Q: The target is an HTH marR-type domain-containing protein from Jeongeupia.

Target sequence: MRVDKDARQLRELVWRFVLEERDQLAAINLSQNSRILEMMYRVGPMTQSTLGQILNFEKSWISRMVDQLVAEGWVERTPNPQDRRSNILVLTAAGQTHAKDIGTMFDKHARDVLDRVSDEARDELLRAMTHLGNALPPRAGHG

Starting minibinder: SLLEKIEKKFERVEEQAEEVEELLEEKSEEISDEVSSLAKKFIMIYDFQKDIYKRLLESGKPSKEKKEQILEDFNKLEEMGEEVLEELKK

Structure prediction before any mutation:
């Protein structure tokens, strides 16, 4: 059976960036949970159920991850005024600062990658990325 | 001890994760999208559980309940790793 090579190339490129971010965090001895903080900073407050949907993880895995982030002082649970049985996850002040610093580091890496592309190829690449972004469904906060 | 059981399971799951990463890279053009996605999900969950385990080791005196929860989580992850490796080796 043949894999759709164009679709696979896209998915593998995305996966490579995931692995590079993983390596960047490891290189400065930060937990992989730090990636979740950066994502939460970009998206904004959300329920634990929504976080699970975004990551496509079962509730038990999400619960463990959130418990750890709360214990480390990065995240707090706030009662959901629309549903008392659920909580809204909010970054603490320390969590926001940490997430912002991580985002800056990830952006610097992405910039370094772009700087290795020729000027002509970079213009074409940036236009293509705009088309890809427009093809994705919107996300809360950023789309 | 409970910590020794957790350590052995972590080592097993770590071996699984290393093998999954190797096979995923080697067979990137051959495996189905479904198997590829399952393998990547396993790797991501492993990374998060490894971080939780490392924090357990840094804490002074984790409760028996916390240790039992982590052991259960690694048992579940090991089972997932077995499924992923079986699919990758087809």
């Amino acid at each position: 059976m043949r894999v759709d090579k164009d679709a696979r190339q896209l998915r593998e490129l995305v996966w490579r960036f995931v692995l590079e971010e993983r390596d960047q965090l490891a290189a400065i001895n930060l937990s992989q949970n730090s990636r979740i903080l950066e994502m939460m900073y970009r998206v904004g407050p959300m329920t634990q159920s929504t976080l699970g949907q975004i990551l496509n993880f079962e509730k038990s895995w999400i619960s463990r991850m959130v418990d750890q982030l709360v214990a480390e002082g990065w995240v707090e649970r706030t009662p959901n005024p629309q549903d008392r049985r659920s909580n809204i996850l909010v970054l603490t002040a320390a969590g926001q600062t940490h997430a912002k610093d991580i985002g800056t580091m990830f952006d610097k890496h992405a910039r370094d990658v772009l700087d290795r592309v020729s000027d002509e190829a970079r213009d074409e690449l940036l236009r293509a990325m705009t088309h890809l972004g427009n093809a994705l469904p919107p996300r809360a906060g950023h789309g | 001890s409970l910590l020794e059981k957790i350590e052995k399971k972590f080592e097993r799951v770590e071996e699984q994760a290393e093998e999954v990463e190797e096979l995923l890279e080697e067979k990137s053009e051959e495996i189905s999208d479904e198997v590829s996605s399952l393998a990547k999900k396993f790797i991501m969950i492993y990374d998060f559980q490894k971080d939780i385990y490392k924090r357990l080791l840094e804490s002074g005196k984790p409760s028996k309940e916390k240790k039992e929860q982590i052991l259960e989580d690694f048992n579940k992850l090991e089972e997932m790793g077995e499924e992923v490796l079986e699919e990758l080796k087809k």

All structures and binding effects here are computed predictions, not measurements. What does Leu24→Met + Met44→Phe + Arg55→Lys do to the binder?

A: It is expected to hurt binding badly. On binder helix 2, Phe44 keeps methionine's contact with target Phe57 but trades Trp15 for Ile36. Lys55 preserves the salt bridge to target Glu72 while losing Gln68, and Met24 rests on target Trp15 as leucine did. Polar links to target Arg8, Arg11 and Glu12 also vanish, so no single swap can be blamed.

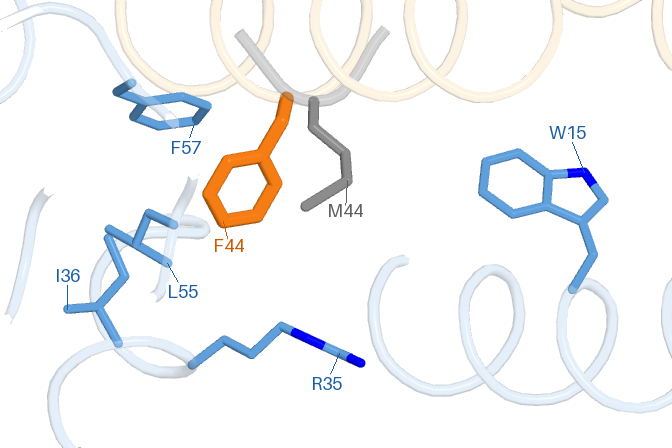
Met44→Phe, with the old side chain gray, the new one orange and target residues, including Trp15, Ile36 and Phe57, blue. In every panel, a dashed line is a polar contact in that particular model; the description keeps to bonds found in a majority of the models.

Q: What about Glu15→Lys + Ser36→Gln + Arg55→Lys?

A: Predicted binding is reduced, so the starting design remains the current lead. Binder position 15 has no stable partner either way, and Gln36, like serine, only grazes target Arg8 and Arg11. Lys55 still pairs with target Glu72 but no longer packs against it, perhaps for want of arginine's broad, flat tip. Binder Lys40 also loses its salt bridge to target Glu12.

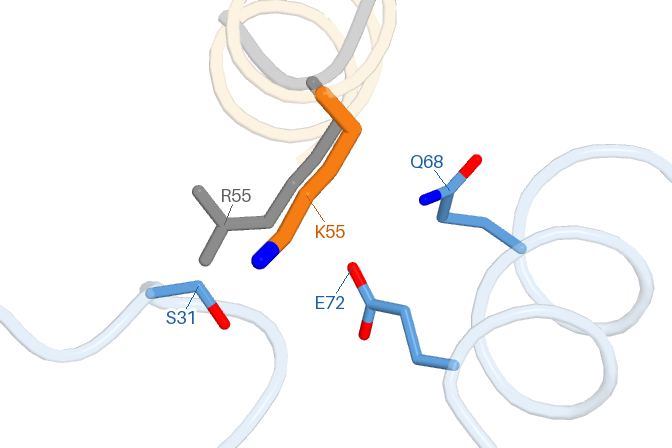
Arg55→Lys with target Ser31, Gln68 and Glu72.

Q: How does Lys40→Met + Lys76→Arg fare?

A: Predicted binding is essentially unchanged, and neither swap is kept. Met40 removes a positive charge near target Arg11 and reaches Val18, but forfeits the salt bridge to Glu12. On helix 3, Arg76 stays against target Trp61 and adds bonds to Glu58 and Ser60. With other contacts slipping elsewhere, gains and losses may cancel.

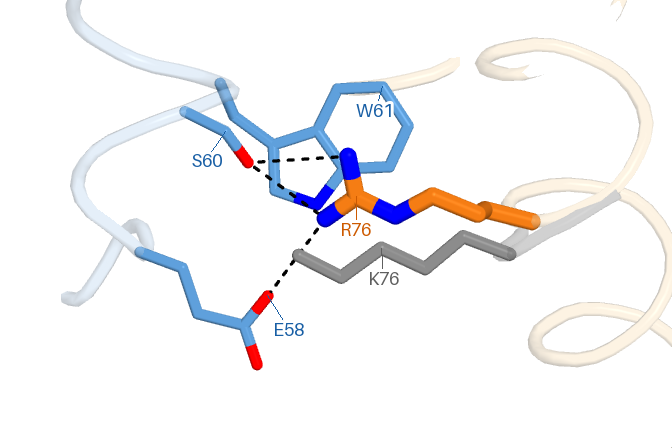
Lys76→Arg with target Glu58, Ser60 and Trp61.

Q: And Asp51→Asn + Lys76→Glu?

A: This variant is expected to hurt. Asn51 hydrogen-bonds to target Ser31 but gives up aspartate's hold on the Gln32 backbone. Glu76 gains bonds to target Trp61 and Arg64, yet brings a negative charge close to Glu58, a repulsion that may offset them.

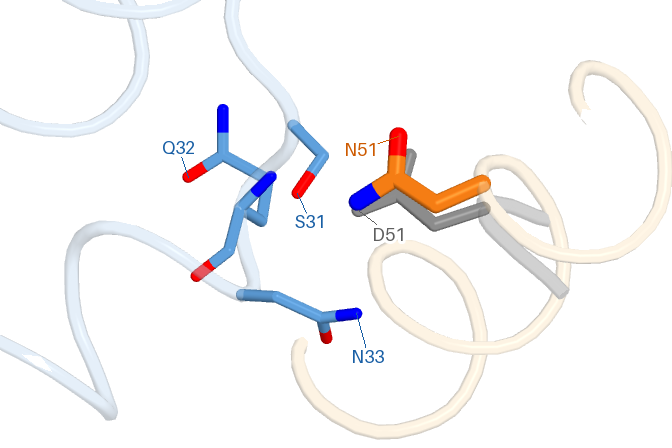
Asp51→Asn with target Ser31, Gln32 and Asn33.

Q: What comes of Ser36→Phe + Ile70→Thr?

A: Predicted binding is improved, and this becomes the current lead. Where the small serine on helix 2 only brushed target Arg8, Arg11 and Glu12, the phenylalanine ring lies against them, plausibly using the carbon stretches of those charged side chains. Target Glu12 also exchanges its salt bridge with binder Lys40 for a hydrogen bond with binder Ser28. Position 70 makes no lasting target contact, so Phe36 is the likelier cause, though it is not tested alone.

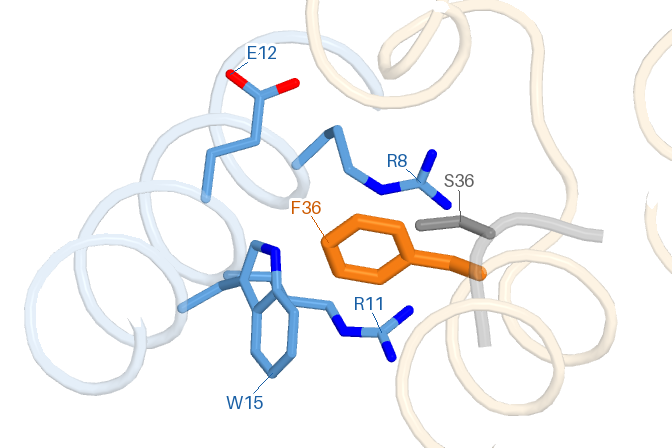
Ser36→Phe with target Arg8, Arg11, Glu12 and Trp15.

Q: From there, what does Glu21→Ala + Glu29→Gln + Asp51→Leu do?

A: Predicted binding falls sharply, and the binder shifts on the target. Ala21, on helix 1, cannot keep glutamate's salt bridge to target Arg22. Leu51 loses the hydrogen bonds to target Ser31 and Gln32, settling against Asn33, Gln68 and Glu72 instead. Gln29 gains bonds to target Arg8 and Glu12, apparently too little to compensate.

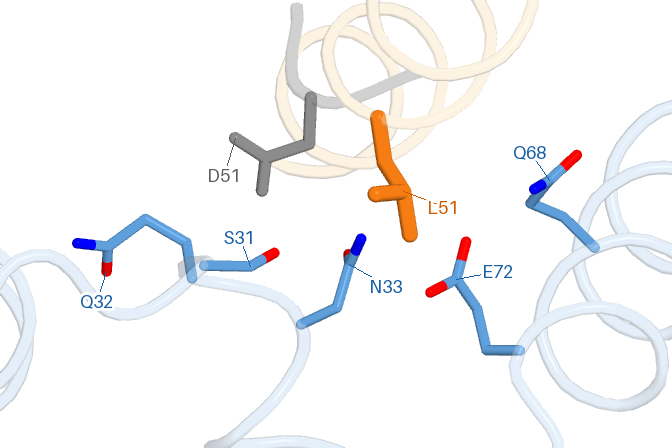
Asp51→Leu with target Ser31, Gln32, Asn33, Gln68 and Glu72.

Q: How about Ser32→Ala + Leu77→Arg?

A: The pair is expected to hurt a great deal. Loop position 32 only skims the target with either residue. Arg77 replaces a faint touch on target Trp61 with a salt bridge to Glu58, but the binder loses some packing on target Phe57 and Arg64. These changes do not readily explain so large a drop.

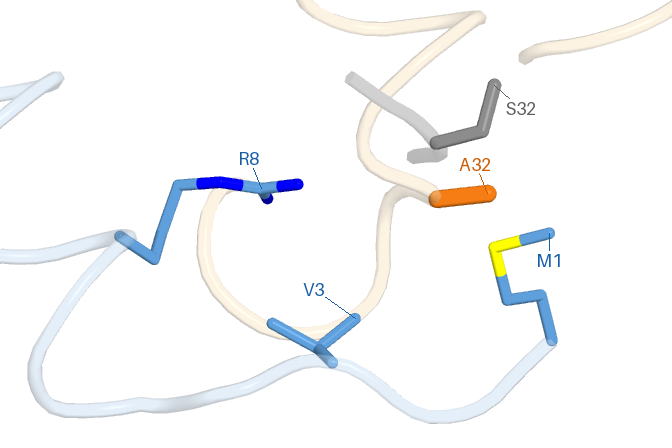
Ser32→Ala with target Met1, Val3 and Arg8.

Q: What happens with Lys41→Tyr + Arg55→Glu + Gln69→Glu?

A: Modelled binding is reduced. Glu55 turns a salt bridge with target Glu72 into a meeting of like charges, a plausible cost. Tyr41 stays on target Phe57 while its hydrogen bond moves from the backbone of Asn56 to that of Glu58. Glu69 forms a salt bridge with target Arg64 where glutamine made a hydrogen bond.

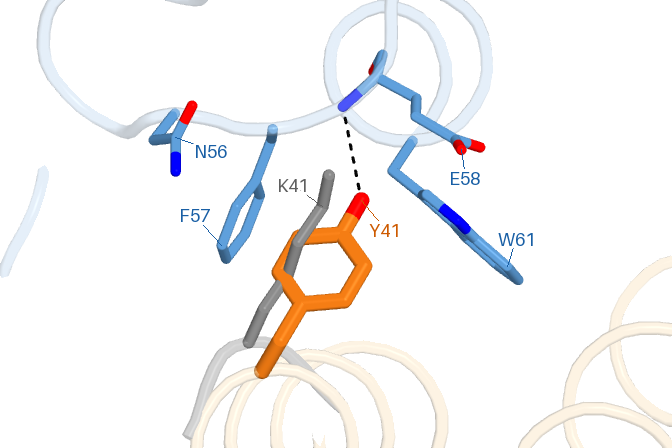
Lys41→Tyr with target Asn56, Phe57, Glu58 and Trp61.

Q: And Glu21→Arg + Lys41→Asp + Asp51→Glu?

A: Predicted binding is greatly reduced, and the binder docks differently. Position 21 moves from target Arg22 to Trp61, position 41 from target Asn56 and Phe57 to Gln32, and position 51 from target Ser31 and Gln32 to Trp15. The charge reversals may undermine the original arrangement, in which Arg21 would face another arginine.

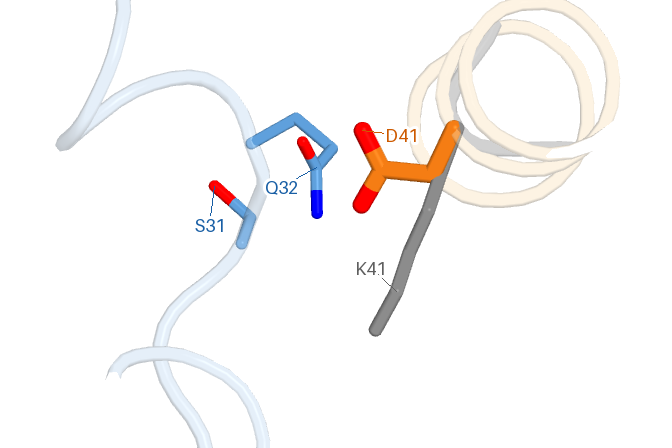
Lys41→Asp with target Ser31 and Gln32, the old binder overlaid on the new pose.

Q: What is the prediction for Asp33→Gln + Ile43→Tyr + Asp73→Glu?

A: It is expected to hurt severely. Neutral Gln33 loses aspartate's salt bridges to target Arg8 and Arg11. Tyr43 keeps target Trp15 and extends to Arg22, whose salt bridge with binder Glu21 disappears, possibly through crowding. Glu73 preserves aspartate's contacts with target Trp61 and Arg64, making it the least obvious suspect.

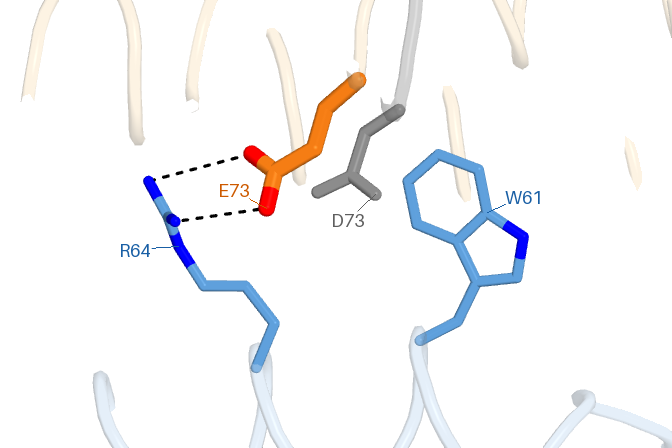
Asp73→Glu with target Trp61 and Arg64.

Q: What about Ile31→Tyr + Asp33→Pro?

A: Predicted binding is reduced. In the binder's loop, Tyr31 loses the backbone hydrogen bond to target Arg8. Pro33, at the start of helix 2, leans on target Arg11 but has no charge to pair with it or Arg8. This again suggests that an acid suits position 33.

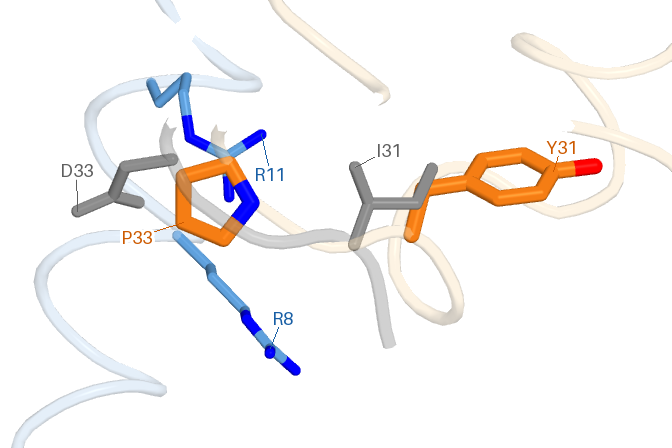
Ile31→Tyr + Asp33→Pro with target Arg8 and Arg11.

Q: How does Leu24→Met + Met44→Phe + Ile52→Val turn out?

A: It is expected to help, and these swaps join Phe36 and Thr70 in the current lead. Met24 sits against target Trp15, which leucine only grazed in the previous lead. Phe44 leaves that tryptophan to lie among target Gln32, Phe57 and Met65, partly nonpolar surroundings that may suit a ring. The shorter Val52 largely withdraws from target Arg64 and Gln68.

Met24 and Phe44 also appear in the first variant, which fares poorly with Lys55 and without Phe36, Val52 or Thr70. The accompanying residues evidently matter, but no comparison isolates which.

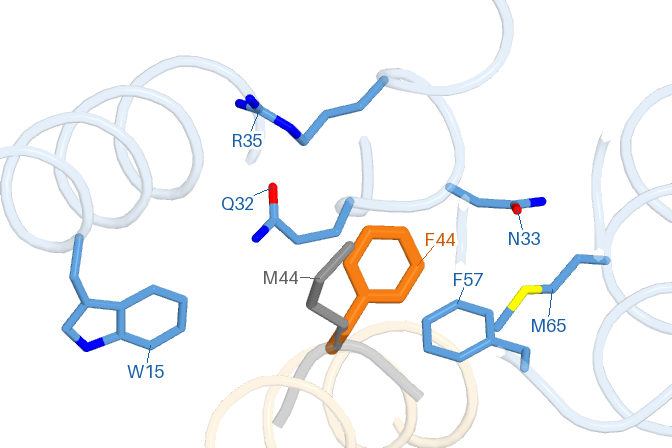
Met44→Phe with target residues including Trp15, Gln32, Phe57 and Met65.

Q: On that design, what does Ile31→Leu + Val35→Ala + Asn75→Lys change?

A: Predicted binding stays about level, so the current lead stands. Leu31 keeps the backbone hydrogen bond to target Arg11 and adds a link to Arg8, also through the backbone. Binder positions 35 and 75 have no persistent target contact before or after, which fits the neutral result.

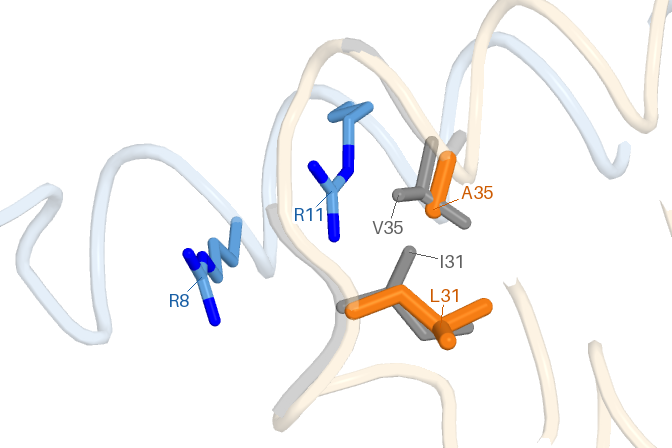
Ile31→Leu + Val35→Ala with target Arg8 and Arg11.

Q: And Glu30→Lys + Ile45→Leu?

A: Little difference is expected, and the swaps are not retained. Leu45 covers target Phe57 and Trp61 as isoleucine does, suggesting that either nonpolar shape serves. Position 30 hardly reaches target Arg8, which may be why its charge can flip.

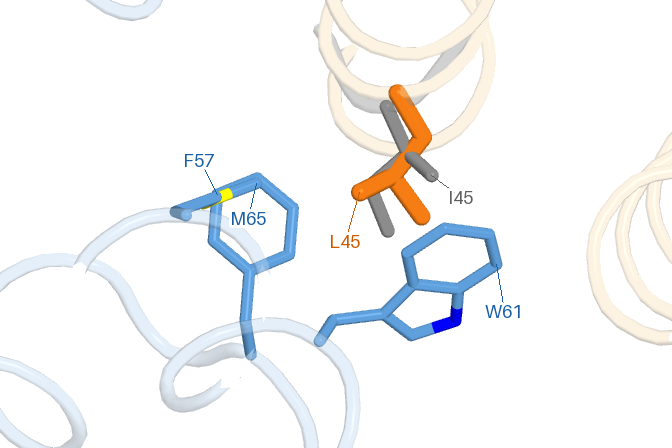
Ile45→Leu with target Phe57, Trp61 and Met65.

Q: What follows from Lys27→Arg + Lys40→Glu + Ile45→Leu?

A: Predicted binding is again much the same, leaving the current lead in place. Glu40 retains lysine's packing on target Trp15 and adds a salt bridge to Arg11, while nearby backbone bonds reshuffle. Position 27 stays unengaged, and Leu45 keeps the same aromatic partners. An added salt bridge need not bring a net gain.

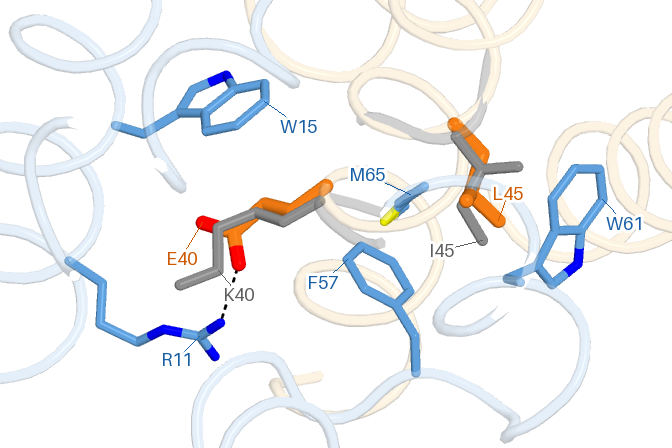
Lys40→Glu + Ile45→Leu with target residues including Arg11, Trp15, Phe57 and Trp61.

Q: How about Ser37→Glu + Glu86→Lys?

A: This variant is expected to hurt. Neither position holds a steady target contact before or after, so there is no direct explanation. Elsewhere, binder Asp47 gains a salt bridge to target Arg22, while some contacts with target Lys5, Arg11 and Phe57 lapse.

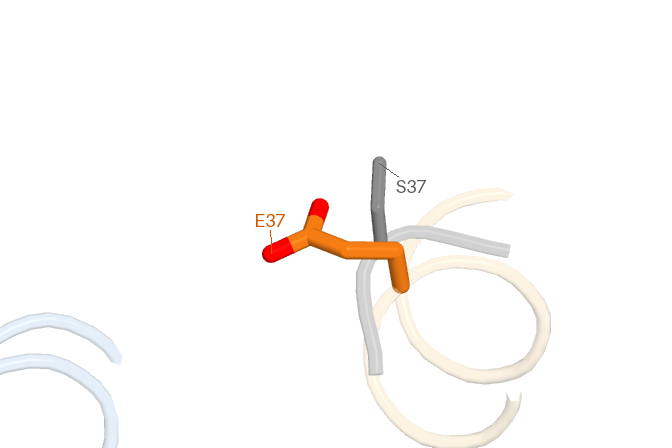
Ser37→Glu, with no target residue near enough to draw.

Q: What does Glu29→Trp + Asp33→Glu + Asp73→Gln do?

A: Predicted binding is strongly reduced. Trp29 lies against target Lys5 and Arg8 but loses the backbone hydrogen bond to the latter. Glu33 maintains the salt bridge to target Arg11, whereas neutral Gln73 cannot maintain the one to target Arg64. That loss may matter, though binder Ile43 also leaves target Trp15, and hydrogen bonds to target Gln32 and Arg64 break.

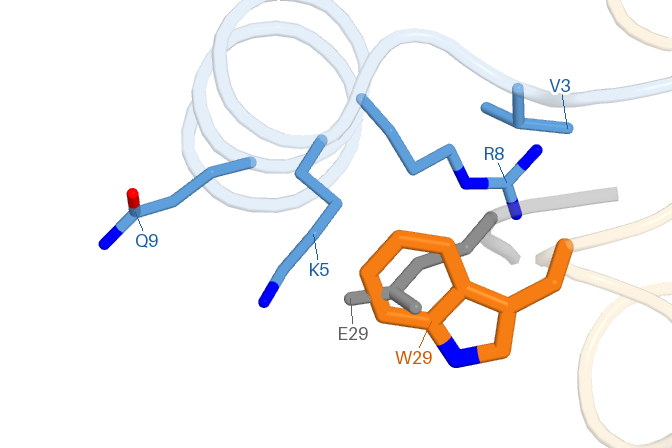
Glu29→Trp with target Val3, Lys5, Arg8 and Gln9.

Q: Which design comes out best overall?

A: The one carrying Leu24→Met + Ser36→Phe + Met44→Phe + Ile52→Val + Ile70→Thr. Its predicted binding is far better than the starting design's, and its interface is modelled with confidence.

Final sequence: SLLEKIEKKFERVEEQAEEVEELMEEKSEEISDEVFSLAKKFIFIYDFQKDVYKRLLESGKPSKEKKEQTLEDFNKLEEMGEEVLEELKK

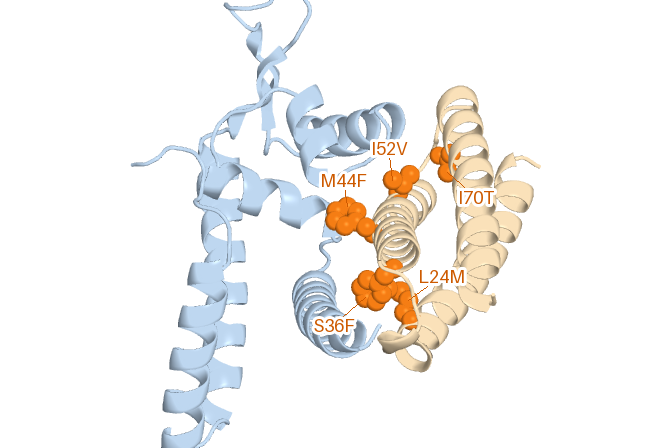
The final complex, with the target pale blue, the binder pale orange and side chains that differ from the start as orange spheres.

Q: What does this target want from a binder?

A: The predictions favor a nonpolar strip along binder helix 2. Phe36 covers target Arg11 and Trp15, with binder Met24 and Ile43 also on that tryptophan. Binder Phe44, Phe48 and isoleucine or leucine at 45 fill the region around target Phe57, Trp61 and Met65.

Around that strip, they favor complementary charges: acids at binder 21, 33 and 73 facing target Arg22, Arg11 and Arg64, and binder Arg55 and Lys76 facing target Glu72 and Glu58. Binder Lys41, Asp47 and Asp51 supply hydrogen bonds, as does the backbone around the loop at 31, while positions 30 and 40 appear to tolerate either charge.

They disfavor variants that remove those acids, replace Asp51 or Arg55, or set glutamate beside the target's acidic residues. Because the swaps come in groups, each of these preferences remains an inference.